User: The target is a carbohydrate-binding module family 14 protein from Nocardia.

Target sequence: MLAGSSSALAAGPGLDVAAFSCPHPDGLFPYPGDVTRYFQCSNNVPTVQRCPDGLNWNPTGQYCDWPASAGAVAGARQR

Starting nanobody, numbered sequentially along the chain: QVQLQESGGGLVQAGGSLRVSCAASGRTDNINSMAWFRQAPGKEREFLAAMEWDGRTYYGDSVRGRFTISRDYAKNSVDLQLDGLRPEDTAVYYCAAKLRYTSGGPTVPDIYWGQGTQVTVSS

Structure prediction before any mutation:
């Protein structure tokens, strides 16, 4: 059954929040497979957050940013 | 409030050039950076280029080398020069401004969009 409890064929953007283990009790973390989303962890409880239309999650800067800036593909980076 | 108005769109033959401009008005002192996007019918909005207020520029991979973002101080605008145009560049071109904190906190900046300007490239 391809639609069972662990679906290998639909490994798309539908990451199950209950399956995400917070790397730290609190913090903001990348959403695997979808650069427009991120996980917010509070007391080890993850919730899915989404960047505004047009922006991607910048894991280094910890904010939503232009797609090119969020990927840190531009030249020298300043903080 | 920030208002963005694009101009400079139109019909152009393949291989030609256009310059689109984005004028910002209202509370423009809150703008952190400006960007250009485009959207063709039935396609997702595509990032083209961005200009930070310190002058740094970033480009999407599909348009690097053909499109150039610049600031026009005389017009107080951020412009996108479109060179080497092809029919697949046909789209509505949108200007966007990313503000420094106005609502969602440090991680989620406010973004304002213009109404768009149509660019049509005929073969």
């Amino acid at each position: 059954m391809l639609a069972g409890s662990s679906s290998a064929l639909a490994a798309g953007p539908g990451l199950d929040v209950a399956a995400f283990s917070c790397p730290h009790p609190d913090g903001l973390f990348p959403y695997p497979g979808d650069v427009t989303r991120y996980f917010q962890c509070s007391n080890n409880v993850p919730t899915v957050q989404r960047c505004p239309d047009g922006l991607n999650w910048n894991p280094t800067g910890q904010y939503c940013d232009w797609p090119a800036s969020a990927g840190a593909v531009a030249g020298a980076r300043q903080r | 409030q920030v208002q963005l108005q694009e101009s400079g769109g139109g019909l152009v033959q393949a291989g030609g050039s256009l310059r689109v401009s984005c004028a910002a008005s209202g509370r423009t002192d809150n703008i952190n950076s400006m960007a250009w996007f485009r959207q063709a019918p039935g396609k997702e909005r595509e990032f083209l280029a961005a200009m930070e207020w310190d002058g740094r520029t970033y480009y999407g991979d599909s348009v690097r080398g053909r499109f150039t973002i610049s600031r026009d101080y005389a017009k107080n605008s951020v412009d996108l020069q479109l060179d080497g145009l092809r029919p697949e560049d046909t789209a509505v071109y949108y200007c966007a401004a990313k503000l420094r904190y106005t609502s969602g906190g440090p991680t989620v900046p406010d973004i304002y969009w213009g109404q768009g300007t149509q660019v049509t490239v005929s073969s």

All structures and binding outcomes here are computed, not measured.

The first variant combines S33R in CDR1 with T107D, P109T and I111V in CDR3. Ser33 hydrogen-bonds to target Trp66, while Thr107 touches target Trp57 and forms a backbone hydrogen bond with Cys64. Pro109 contacts the target's Leu55 and Cys64, and Ile111 its Leu55 and Trp66. What happens?

Reply: Predicted affinity falls sharply, and no reliable pose emerges. Placing charges beside aromatic side chains may be costly, but the four changes cannot be separated. The starting design remains the running best.

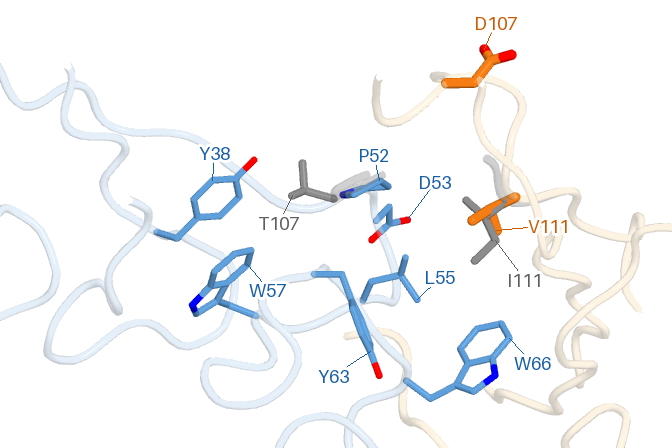
T107D and I111V overlaid on the earlier pose near target Leu55, Trp57 and Trp66, with old side chains gray, new ones orange and target residues blue. Only one of the repeated predictions is pictured each time, with dashes for its possible hydrogen bonds; some don't hold up in repeat predictions, and the text doesn't count them.

User: What about I111R alone, replacing the isoleucine that rests on target Leu55 and Trp66?

Reply: This variant is less likely to bind, by the model, and its placement is uncertain. A long, charged arginine probably suits that hydrophobic patch poorly.

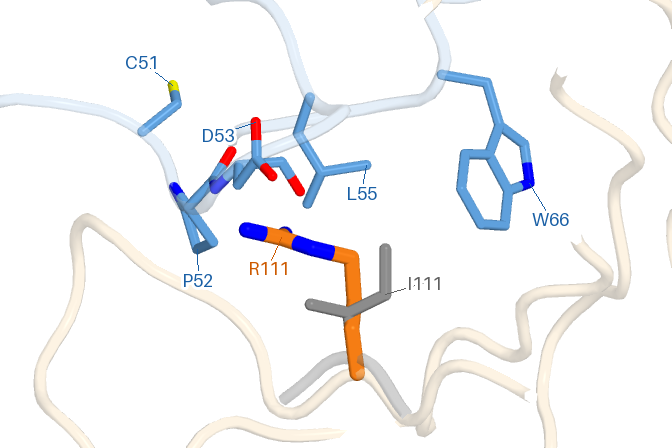
I111R overlaid on the earlier pose near target Leu55 and Trp66.

User: Val108 in CDR3 lies against target Pro52. How does V108I compare?

Reply: Predicted affinity is essentially unchanged. Isoleucine touches the same proline, so its extra carbon seems to add little. The change is not kept.

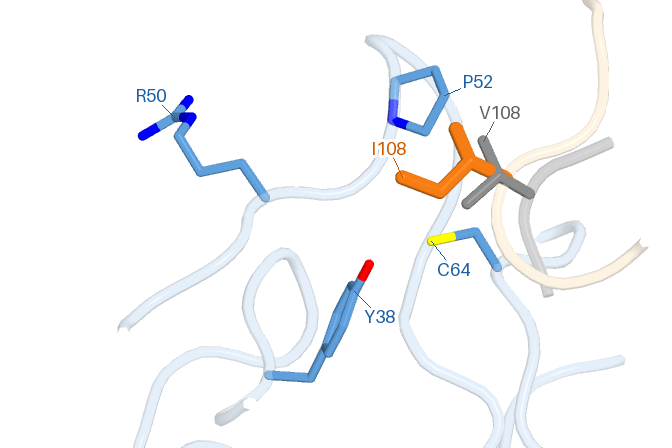
V108I beside target Pro52.

User: Next come E52D and Y59P in CDR2, with K98R and I111N in CDR3. Glu52 sits near the like-charged target Asp65, and Tyr59 grazes target Ala68. Lys98 forms a salt bridge with Asp65 and, like Ile111, contacts target Leu55 and Trp66.

Reply: Predicted affinity falls, with no dependable pose. Asn111 makes a hydrophobic contact polar, and Pro59 may distort the binder's backbone, though neither is tested alone. The starting design still stands.

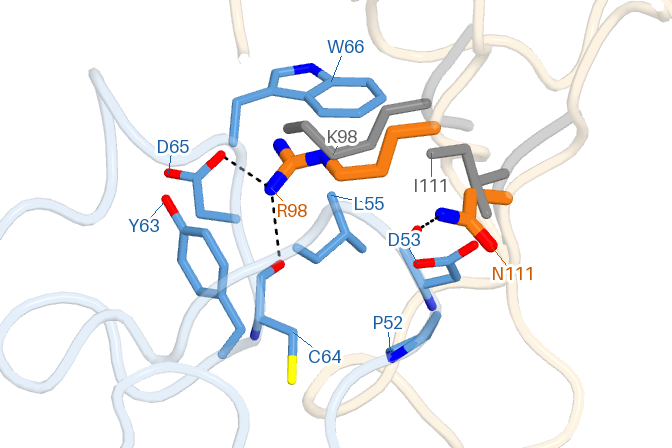
K98R and I111N near target Leu55, Asp65 and Trp66.

User: What do R100L, P106R, D110V and I111V do together in CDR3? Arg100 and Asp110 have no lasting contacts, Pro106 brushes target Tyr63, and Ile111 sits on target Leu55 and Trp66.

Reply: Predicted affinity rises, making this the running best. Leu100 and Thr107 now meet target Tyr63, and Arg106 reaches target Leu28. Val111 keeps the isoleucine's partners, while Val110 makes no stable contact. Thr107 loses its backbone hydrogen bond, and Val108 leaves target Pro52. Better coverage of the tyrosine and leucine may outweigh those losses, though the credit belongs to the set.

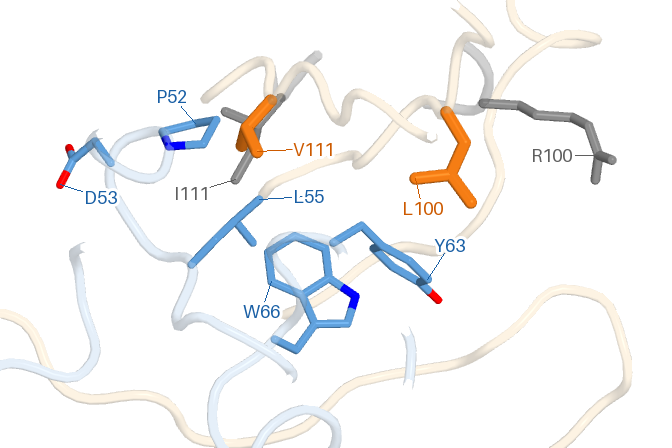
I111V and R100L with target Leu55, Tyr63 and Trp66.

User: On that design, consider G55Y and Y58R in CDR2, plus L100V and P109L. The binder's Gly55 has no regular partner. Tyr58 now touches target Ala68, Leu100 target Tyr63, and Pro109 target Leu55 and Cys64.

Reply: By the model, binding becomes less likely, and the pose shifts. Arg58 contacts target Ala68 and hydrogen-bonds to Ser69, while Tyr55 finds no steady partner. Val100 leaves target Tyr63, which Leu109 now touches. Arg106 loses target Leu28, and framework Trp113 loses target Gly54. The new hydrogen bond apparently cannot make up for the disturbed packing, so the running best stays.

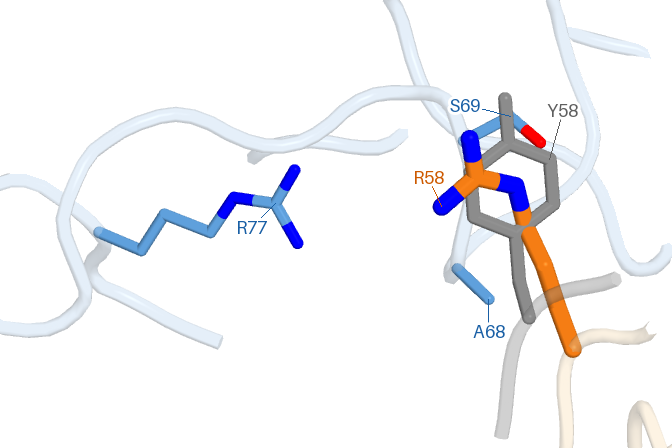
Y58R near target Ala68, Ser69 and Arg77.

User: Another variant has Y58T, A96M, K98R and P109A. Tyr58 contacts target Ala68, and Ala96 in CDR3 contacts target Trp66. Lys98 pairs with the target's Asp65 and lies on its Leu55 and Trp66, while Pro109 meets its Leu55 and Cys64.

Reply: This one is more likely to bind, by the model, and becomes the running best. Met96 spans target Leu55 and Trp66, and Arg98 keeps the lysine's contacts, including the salt bridge. Ala109 and Val111 touch target Pro52, while Thr58 only skims target Ala68 and Ser69. Glu52 moves away from Asp65 and takes over the hydrogen bond to Trp66 from Ser33, and Leu100 loses target Tyr63. Fuller hydrophobic packing and less charge repulsion are plausible reasons, although no change is isolated.

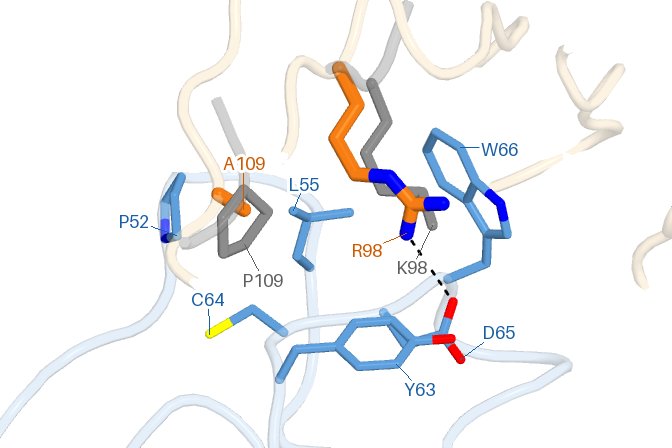
K98R and P109A with target Pro52, Leu55, Asp65 and Trp66.

User: Val111 now lies against target Pro52 and Leu55. What does V111F do?

Reply: It brings a large fall in predicted affinity. Phenylalanine reaches target Leu55, Cys64 and Trp66, but the binder shifts. Arg98 loses Leu55, Ala109 loses Pro52, and framework Glu44 approaches the like-charged target Asp53. The ring is probably too bulky for a site that accommodates valine or isoleucine.

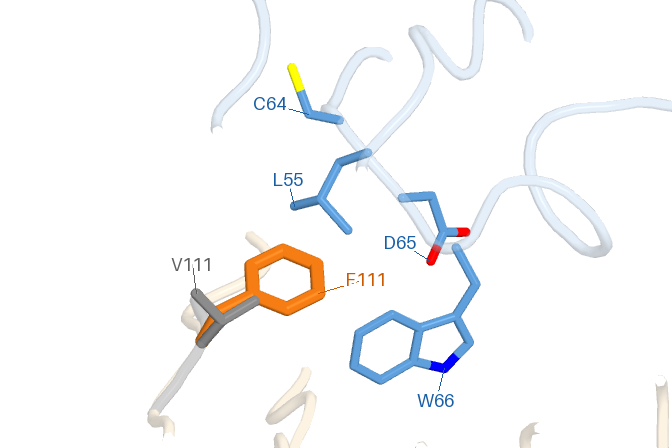
V111F near target Leu55, Cys64 and Trp66, with the old binder overlaid on the new pose.

User: How about E52N, R98N, R106Y and A109M? Glu52 hydrogen-bonds to target Trp66, and Arg98 bridges to target Asp65 while touching Leu55 and Trp66. Arg106 rests on target Leu28, and Ala109 on target Pro52.

Reply: The model finds binding much less likely and settles on no clear pose. Asparagine at 98 cannot form the salt bridge, which may contribute, but the other three changes could matter too.

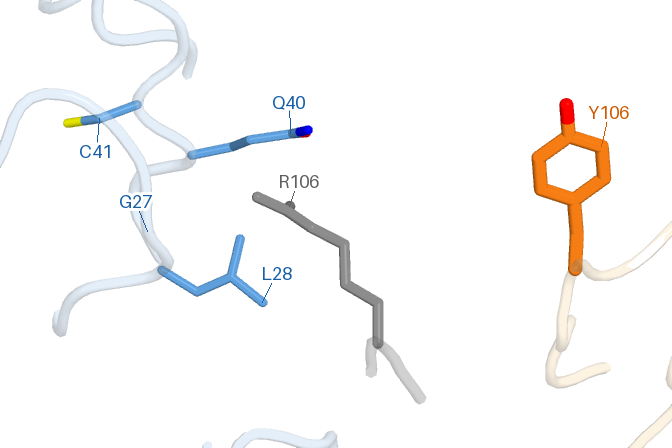
R106Y overlaid on the earlier pose near target Leu28 and Gln40.

User: And A109L by itself, where the alanine touches target Pro52?

Reply: Predicted affinity falls steeply. Leucine keeps Pro52 and adds target Leu55 and Cys64, but the binder's Val111 loses Leu55. The larger side chain may crowd out its neighbor, so extra contacts need not mean a better fit. Alanine stays.

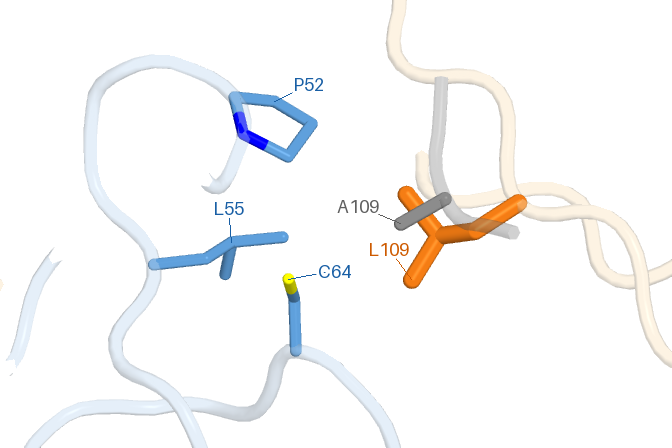
A109L with target Pro52, Leu55 and Cys64.

User: Take S33H, E52M, Y59L and A109F. Ser33 now only grazes target Trp66, to which Glu52 hydrogen-bonds. Tyr59 brushes target Ala68, and Ala109 sits on target Pro52.

Reply: Binding is far less likely, by the model, and no pose is trustworthy. Methionine gives up the glutamate's hydrogen bond, and phenylalanine at 109 may cause crowding, as leucine seems to. Their separate effects are unknown.

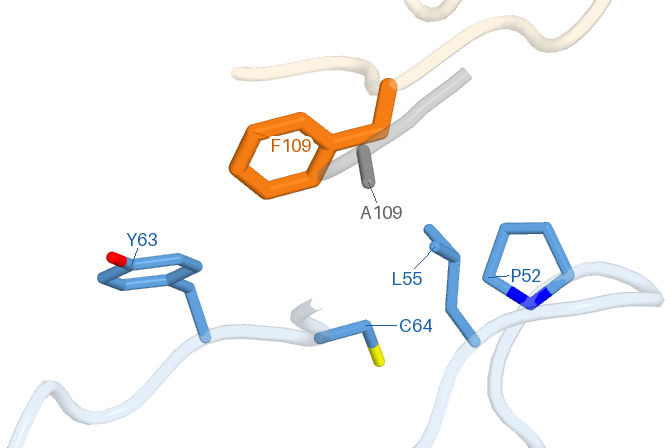
A109F overlaid on the earlier pose near target Pro52, Leu55 and Cys64.

User: What follows from S33G, A35T, R98K and R106E? Ser33 skims target Trp66, and Ala35 in CDR1 lies against it. Arg98 contacts target Leu55, Asp65 and Trp66, and Arg106 target Leu28.

Reply: A large fall in predicted affinity follows, without a convincing pose. Threonine might crowd the tryptophan, or the charge reversal at 106 might be costly. The running best is unchanged.

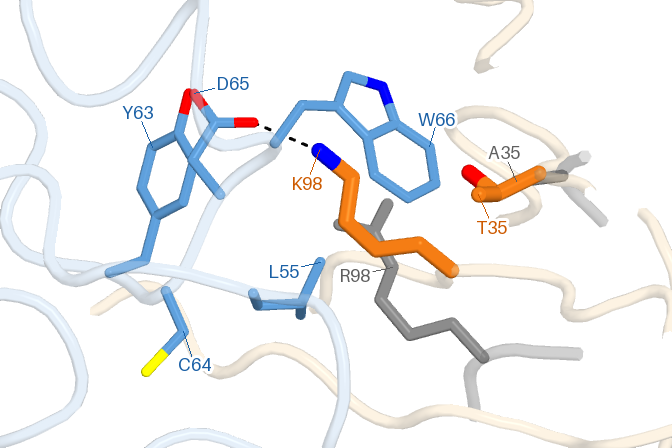
R98K and A35T near target Leu55, Asp65 and Trp66.

User: What if S33G comes alone, removing the side chain that grazes target Trp66?

Reply: Predicted affinity rises, and this becomes the running best. Glycine itself hardly touches Trp66, but Glu52 now presses against that ring, and Met96 adds target Gly54. Framework Phe37 loses Trp66, and Glu52 is again close to target Asp65. Removing the side chain may let its neighbors settle around the tryptophan. It also suggests that the previous variant's fall comes from its other changes.

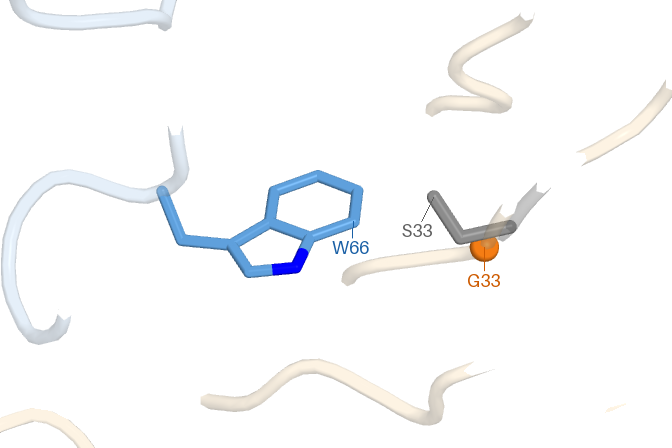
S33G beside target Trp66.

User: Then there are G33A, A35F, R106L and A109L. Gly33 is at the edge of target Trp66, Ala35 rests on it, and Ala109 meets target Pro52. Arg106 touches target Leu28 and now hydrogen-bonds to Tyr38 and Gln40.

Reply: The variant is much less likely to bind, by the model, and cannot be placed reliably. Leucine at 106 cannot make those hydrogen bonds, and the other changes add bulk where space seems limited. Of the four, only A109L has been tested alone, also with a steep predicted fall.

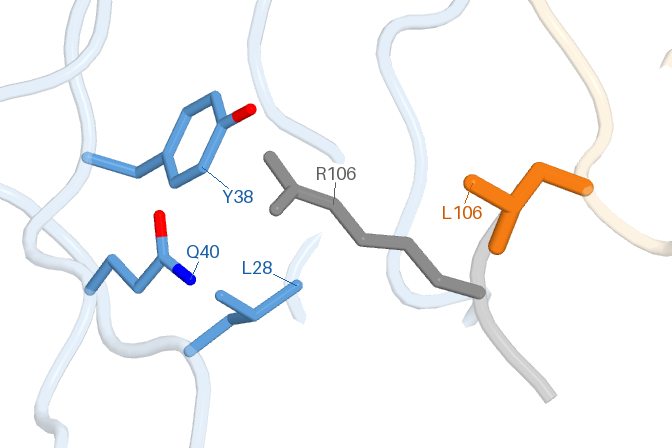
R106L overlaid on the earlier pose near target Leu28, Tyr38 and Gln40.

User: Does G33T alone alter things, given glycine's slight contact with target Trp66?

Reply: Yes, predicted affinity falls a long way, and no credible pose remains. Glycine outperforms serine here, and branched threonine fares far worse than glycine, which suggests very little room beside the tryptophan.

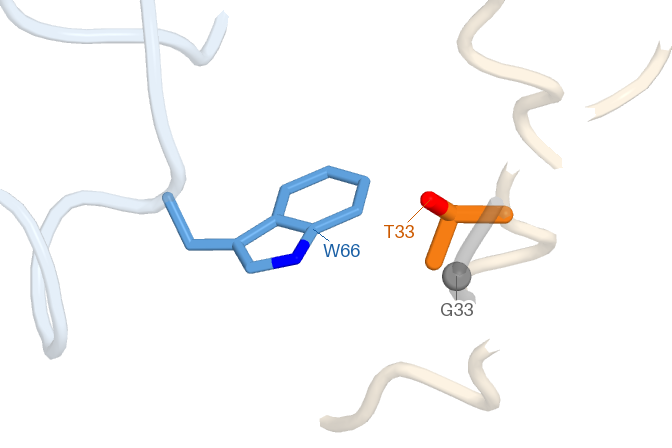
G33T beside target Trp66.

User: What about G33N, A50I, T58A and R98K? Gly33 skims target Trp66, Ala50 in CDR2 lies against it, and Thr58 brushes target Ala68 and Ser69. Arg98 touches target Leu55 and Trp66 and pairs with Asp65.

Reply: Again the fall in predicted affinity is large, and the pose is unresolved. Asparagine and isoleucine both add bulk near Trp66, a plausible cause, though neither is isolated. Lysine at 98 makes the salt bridge in earlier designs, so it is a weaker suspect.

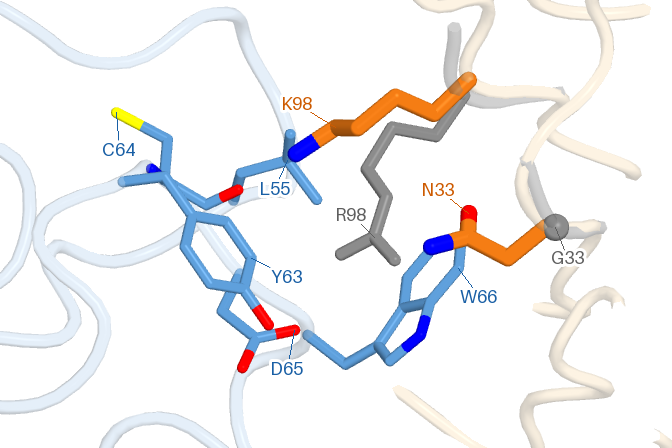
R98K and G33N overlaid on the earlier pose near target Leu55, Asp65 and Trp66.

User: Which design is best overall?

Reply: It is the one reached by the single S33G change, which also carries Y58T, A96M, K98R, R100L, P106R, P109A, D110V and I111V. By the model, it is far more likely to bind than the start, with moderate confidence in its interface.

Final sequence: QVQLQESGGGLVQAGGSLRVSCAASGRTDNINGMAWFRQAPGKEREFLAAMEWDGRTTYGDSVRGRFTISRDYAKNSVDLQLDGLRPEDTAVYYCMARLLYTSGGRTVAVVYWGQGTQVTVSS

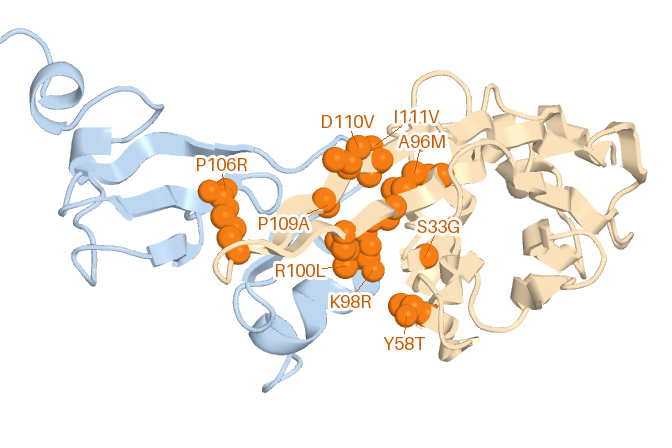
The whole final complex, with the target pale blue, the binder pale orange and side chains that differ from the start as orange spheres.

User: What does this target want from a binder?

Reply: The predictions favor a close fit around target Trp66 and Leu55. On the binder, that means glycine at 33, small alanines at 35 and 50, Phe47 against the tryptophan, and a flexible hydrophobic Met96 spanning both residues. Compact Ala109 and Val111 cover target Pro52, with the valine also reaching Leu55. Leu100 and Thr107 lie on target Tyr63, and Phe37 and Trp113 on target Gly54.

The favored designs also keep positive side chains at 98 and framework position 45, paired with target Asp65 and Asp53 respectively. In the best one, Arg106 hydrogen-bonds to target Tyr38 and Gln40, and Glu52 to Trp66. Many of these preferences rest on grouped changes or on residues never varied.

The clearest predicted warnings come from single changes: avoid a branched side chain at 33, leucine's bulk at 109, and an aromatic ring or arginine at 111.